Single-residue changes in an antibody Fv directed at a DNA polymerase beta domain protein

The surface covered by the antibody Fv comprised the exposed face of a helix near the target's N terminus, the loop leading into it, and a neighbouring loop rich in hydrophobic residues. The target was the DNA polymerase beta domain protein region from Tolumonas auensis. All structures and outcomes described here were computed rather than measured, and real binding may differ.

Target sequence: MKTDEKYGLPIQVVEQLKHIFRSEPRISKVILFGSRAKGNYRNGSDIDLCIEANALTLFDLLKLSDVIEELYLPWKVDLVLMHTIDNPELLKHIQRVGLEFFSSVDEIDETL

Starting Fv: VH: QVQLQESGPGLVAPSQSLSITCTVSGFSLTRSPVNWVRQPPGKGLEWLGMILPDGDTYYNSALKSRLSISKDNSKSQVFLKMNSLHTDDTARYYCARDLNFAMDYWGQGTTLTVSS VL: DIVLTQSPASLSASVGETVTITCRASGNIENFLAWYQQKQGKSPQLLVYSASRLADGVPSRFSGSGSGTQYSLKINSLQPEDFGSYYCQHLYSFPYTFGGGTKLEIK

Computed backbone of the complex, before any changes:
Amino acid sequence: MKTDEKYGLPIQVVEQLKHIFRSEPRISKVILFGSRAKGNYRNGSDIDLCIEANALTLFDLLKLSDVIEELYLPWKVDLVLMHTIDNPELLKHIQRVGLEFFSSVDEIDETL
Amino acid sequence: QVQLQESGPGLVAPSQSLSITCTVSGFSLTRSPVNWVRQPPGKGLEWLGMILPDGDTYYNSALKSRLSISKDNSKSQVFLKMNSLHTDDTARYYCARDLNFAMDYWGQGTTLTVSS
Amino acid sequence: DIVLTQSPASLSASVGETVTITCRASGNIENFLAWYQQKQGKSPQLLVYSASRLADGVPSRFSGSGSGTQYSLKINSLQPEDFGSYYCQHLYSFPYTFGGGTKLEIK
């Protein structure tokens, strides 16, 4: 039986976020973290995403965040750039609980 | 510029199968889902199903047992197949791109008549 | 399945009038609602997405509103080219469904 949710989110929401990430070729991977990755989220919980994109700046991340805000989702989407994280506890959290949300390689393989 | 174009058989006998092709340009099937929608003459719109970039499919629950959606990413084509046709399946069939939680571009549609 | 009940089924109005079409959902669809216009013999065209966002090229006399289970499309200062049918659609959960449509006739 195919479910219509992933990470507690409707499949079409996950797909639309992936569509946005596909449009930015400098992104190699996006990692879900926080409560949705741990599985202890509530219905209103944030969507916490870590972007692996060494060529993106924080200014580029702000533009990406603006594009996501135009979806008018009922959940807050928080983005961080992996290479800008200097908090070791956040890095450990992402490494411990992070789930692959998007990969430019896997998306290519799945469509062939 | 985004375009979708449907092509199909036009006339089919009852109990046979329908096969319609949606050819797309101006976007990639690896990036956007495509929906199928039909409209019987003089009636409203009915969602049939969709195919995601990764190939996953979702269908109208009432028609699920008779529908199959597939695609060929390299040919930029999406296929709708419907088995066990009856006259109630007479309609105009559309494909449409899914973006921003809407169907933002539609094909012109192709008419199917199911008649003896 | 979420059912969309659209009203009125048909509507006659004069050029220059303001009309409102409503769409009621059988469950909360969280603003995942689109409105389409279909002129006779043509494909549907997107007017509104996300309940209230105008698609590119849509005149500002169109506006969408609502939340939860109650949504509406408003056309201010009706023009002759607005004649046709209007459909709401939810995209919250599968299966997607359309409202029954509203036929707008210009007096």

Residues are numbered sequentially along each chain rather than by an antibody scheme, with binder residues marked VH or VL. In the starting model, the VH loops lay along the target helix from I11 to R22, and VH F101 bridged that helix and target L71 and L73. VL F32 and VL R53 covered the target loop from Y72 to P74. Each step made one change to the parent sequence, meaning the best design up to that point.

1. With VH Y58L, the Fv was predicted to bind the target less well. The tyrosine, in CDR-H2, had rested against target K2 and I11, whereas the variant could not be placed reliably on the target. A broad ring may cover the lysine's aliphatic stem and the isoleucine better than leucine can. The tyrosine was kept.

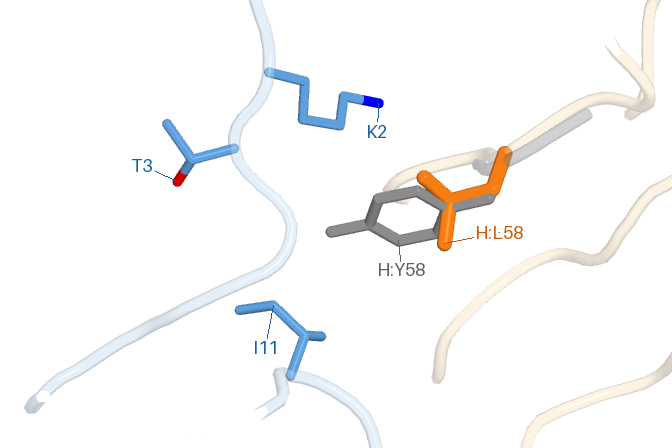
VH Y58L laid onto the parent's pose beside target K2, T3 and I11, with the old side chain in gray, the new one in orange and target residues in blue. Only one of the repeated predictions is pictured each time, with dashes for its possible hydrogen bonds; the text counts only contacts that most of the models share.

2. VH S32I appeared to improve modelled binding. Serine at this CDR-H1 position had only grazed target H19, while isoleucine packed against it. The larger nonpolar side chain probably filled space beside the imidazole ring that serine had left open. The change entered the parent sequence.

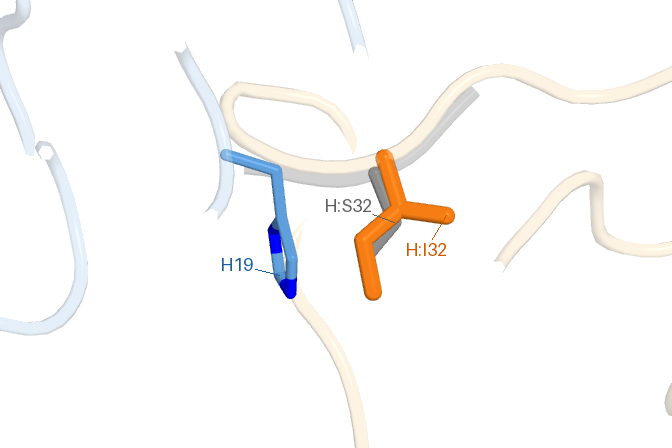
VH S32I beside target H19.

3. VH L99I, compared with the parent sequence, was predicted to reduce affinity. Both isomers lay against target H19 from CDR-H3, but the variant lost the contact between VH P53 and target R22. Moving the branch closer to the backbone may have shifted how VH sat along the helix. Leucine was retained.

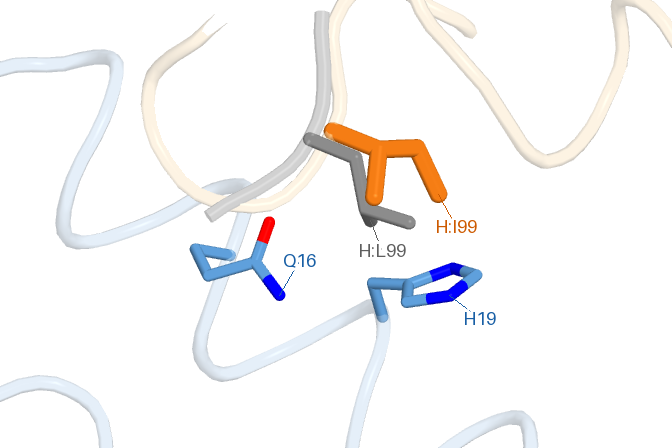
VH L99I with target Q16 and H19.

4. For VL L91T, predicted affinity was greatly diminished. The backbone of this CDR-L3 leucine had formed a hydrogen bond to target Q12, and the variant gave no dependable binding arrangement. Threonine branches at its β-carbon and may have disfavoured the loop conformation that presented this backbone, although there were no trustworthy new contacts to support that reading. The change was discarded.

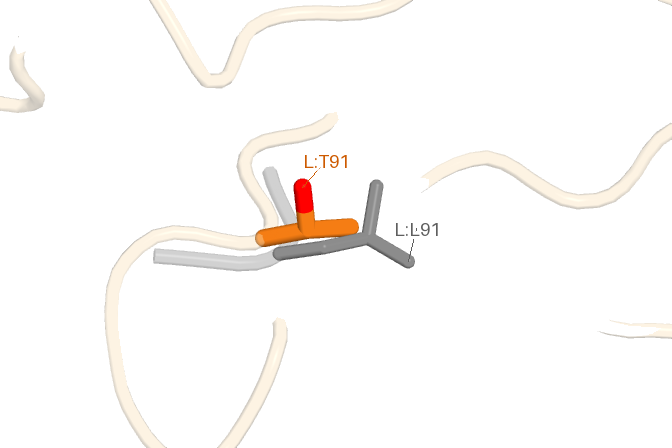
VL L91T, with no target residue near enough to be drawn.

5. With VL S50V, the Fv was expected to bind about equally well. Serine and valine both rested against target Y72 from CDR-L2. The extra nonpolar surface reached no new partner and seemed to add little to the existing contact, so serine stayed.

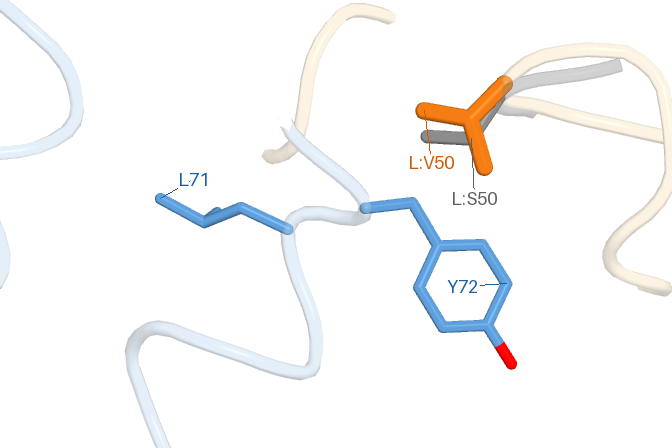
VL S50V with target L71 and Y72.

6. VL R53Y appeared to impair computed binding severely. The CDR-L2 arginine had made a salt bridge with target E70, and had both hydrogen-bonded to and packed against target Y72. The position of the variant on the target was uncertain. A rigid, neutral ring was probably a poor substitute for a flexible, positive side chain that could lie along Y72 and reach E70. The arginine was kept.

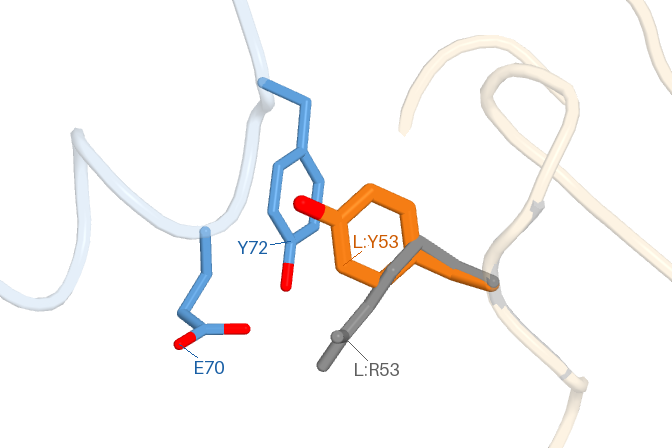
VL R53Y laid onto the parent's pose, with target E70 and Y72.

7. VL Y96H was predicted to preserve the affinity of the parent sequence. Either ring made only glancing contact with target Q12 from CDR-L3. Nearby, VL Y92 gained a contact with target P10, but this brought no evident advantage, and the change was not carried forward.

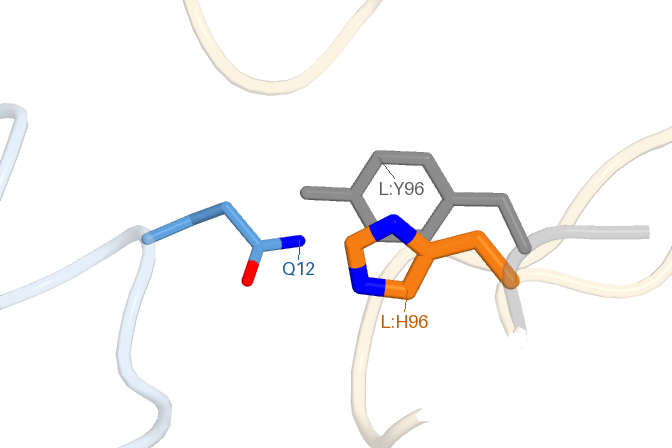
VL Y96H beside target Q12.

8. For VL F94L, predicted affinity improved over the parent sequence. Leucine kept the packing that phenylalanine had made against target D4, and its backbone gained a hydrogen bond to the same residue. The smaller side chain may have let CDR-L3 settle more closely against the target's N-terminal loop. The change was adopted.

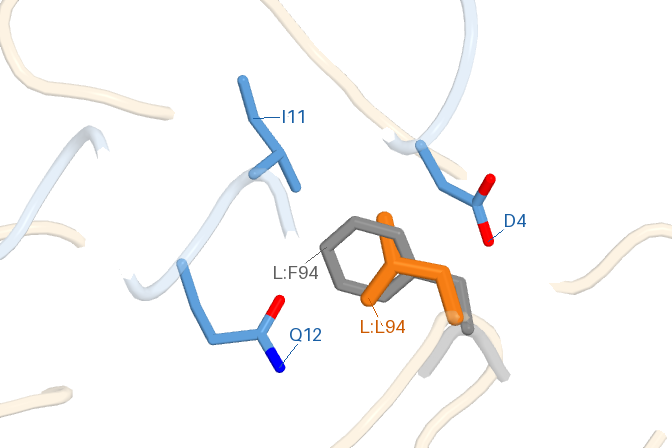
VL F94L with target D4, I11 and Q12.

9. With VL L91N, the Fv was predicted to bind about as well as before. The backbone hydrogen bond to target Q12 persisted, suggesting that a hydrophobic side chain was not essential here. Asparagine, like leucine, branches at the γ-carbon, so the contrast with threonine in step 4 pointed to shape more than polarity, although the parent sequence had changed in between. Leucine remained.

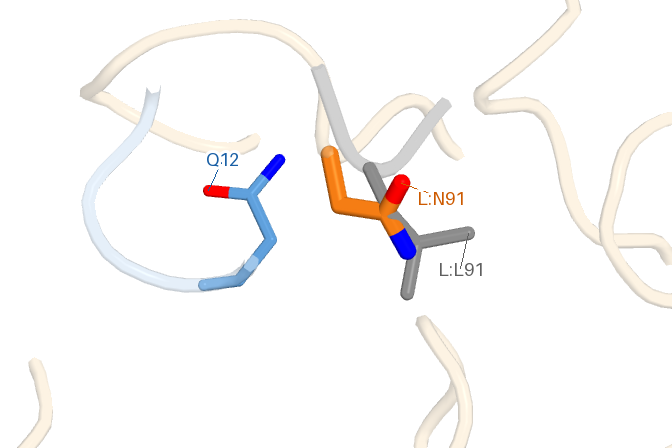
VL L91N beside target Q12.

10. VH D98S appeared to improve modelled binding greatly. The CDR-H3 aspartate had made no consistent contact with the target, whereas serine formed a hydrogen bond to target Q12. The wider interface also adjusted: VH M50 and VH L52 came against target I11, and VL R53 gained a hydrogen bond to the backbone of target E70. In exchange, VH P53 left target E15, and the backbones of VL L91 and VL Y92 gave up their hydrogen bonds to Q12. Burying a carboxylate without a partner is costly, so a small, neutral hydroxyl may have accommodated the glutamine better and allowed the helix to reseat. The change joined the parent sequence.

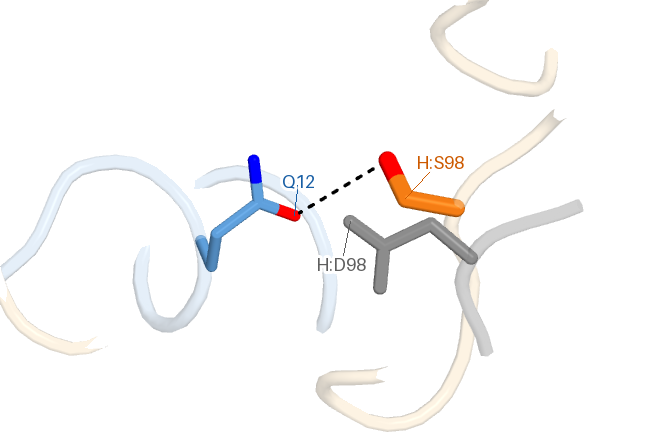
VH D98S beside target Q12.

11. VL E30L, compared with the parent sequence, was predicted to leave affinity much the same. Glutamate in CDR-L1 had lain against target P74, and leucine extended that contact to target W75. Although leucine is chemically suited to both rings, the broader contact gave no clear benefit. Glutamate was kept.

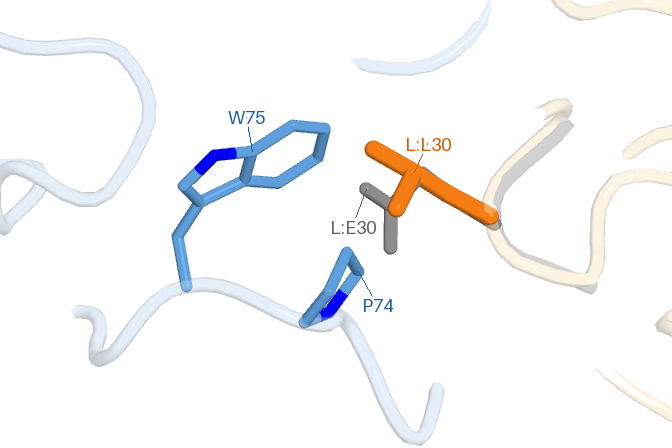
VL E30L with target P74 and W75.

12. For VH T57V, computed affinity was retained. The CDR-H2 threonine had hydrogen-bonded to target K2 through both backbone and side chain, while valine, which lacks the hydroxyl, only brushed it. VH D54 also came close to the similarly charged target E15. These apparently unfavourable shifts did not explain the neutral result, though hydrogen bonds near a chain terminus may contribute little. Threonine stayed.

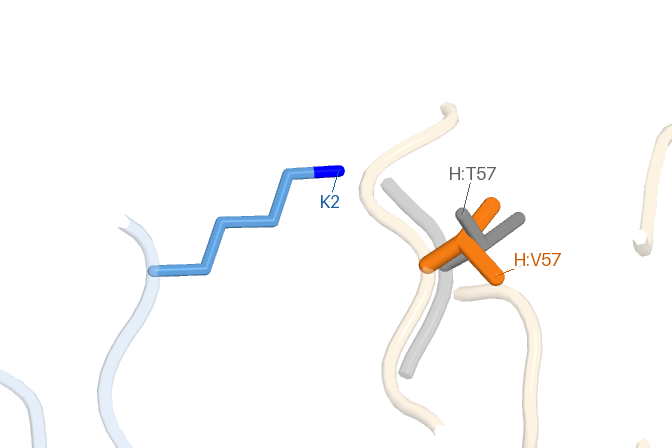
VH T57V beside target K2.

13. With VL L94M, the Fv was expected to bind about equally well. In the current parent sequence, the leucine touched target D4 and I11 but no longer showed its backbone hydrogen bond to D4. Methionine kept the packing and restored the bond without evident gain, suggesting that the fit of an aliphatic side chain mattered more than that bond. Leucine was retained.

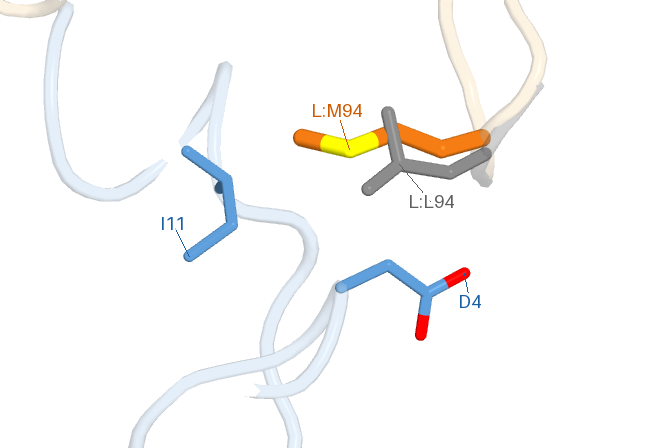
VL L94M with target D4 and I11.

14. VL R53K appeared to have no appreciable effect on predicted binding. Lysine still lay along target Y72 and hydrogen-bonded to the backbone of target E70, although the salt bridge was lost. Together with step 6, this suggested that the site suited a long, flexible, positively charged donor, and that the salt bridge itself was dispensable. Arginine remained.

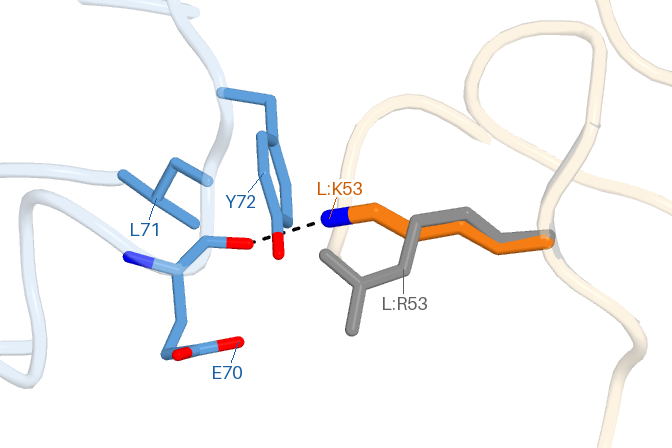
VL R53K with target E70, L71 and Y72.

15. VH L99E, compared with the parent sequence, was predicted to reduce affinity. Glutamate replaced the packing against target H19 with a hydrogen bond, and VL R53 lost its bond to the backbone of target E70. The new polar contact probably did not repay the lost packing and the cost of removing water from a charge. Since isoleucine had also fared worse, both the shape and the nonpolar character of leucine seemed to matter, and it was kept.

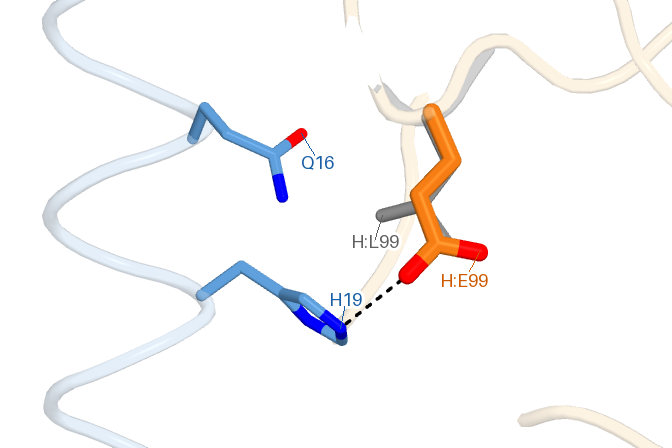
VH L99E with target Q16 and H19.

16. For VL E30M, predicted affinity stayed near that of the parent sequence. Methionine rested against target P74, as glutamate had. With leucine also neutral in step 11, this position seemed largely indifferent to the loss of its charge. The change was not adopted.

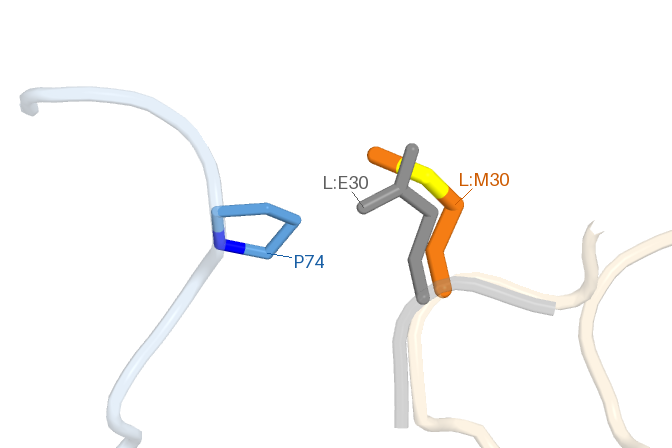
VL E30M beside target P74.

The best design overall was VH S32I + VL F94L + VH D98S. It was predicted to bind far better than the starting Fv, and its interface was modelled with confidence.

Final Fv: VH: QVQLQESGPGLVAPSQSLSITCTVSGFSLTRIPVNWVRQPPGKGLEWLGMILPDGDTYYNSALKSRLSISKDNSKSQVFLKMNSLHTDDTARYYCARSLNFAMDYWGQGTTLTVSS VL: DIVLTQSPASLSASVGETVTITCRASGNIENFLAWYQQKQGKSPQLLVYSASRLADGVPSRFSGSGSGTQYSLKINSLQPEDFGSYYCQHLYSLPYTFGGGTKLEIK

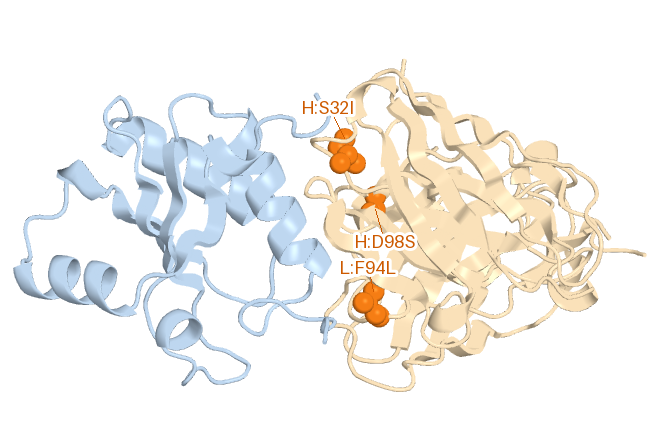
The whole final complex, with the target in pale blue, the Fv in pale orange and the side chains that differ from the start as orange spheres.

Along the target helix, the predictions favoured a neutral polar site surrounded by nonpolar packing. Target Q12 was better served by a small hydroxyl than by a carboxylate at VH 98, and in the final model it also hydrogen-bonded to VL Y96. Target H19 favoured isoleucine at VH 32 and leucine at VH 99. Towards target K2, D4 and I11, the preferred residues were tyrosine at VH 58 and leucine or methionine at VL 94. Across the interface, target E70 and Y72 favoured arginine or lysine at VL 53. VH F101 and VL F32 provided broad aromatic contact around target V13 and L73, while VH R31 and VH N100 hydrogen-bonded to the helix, but none of these binder residues was varied.

The predictions argued against β-branched replacements at VH 99 and VL 91, an acidic residue at VH 98 or VH 99, leucine at VH 58 and tyrosine at VL 53. Extra hydrophobicity at VL 30 or VL 50 was tolerated but unrewarded. Overall, they favoured side chains whose shape and charge suited the local surface, and an added contact alone was no assurance of stronger predicted binding.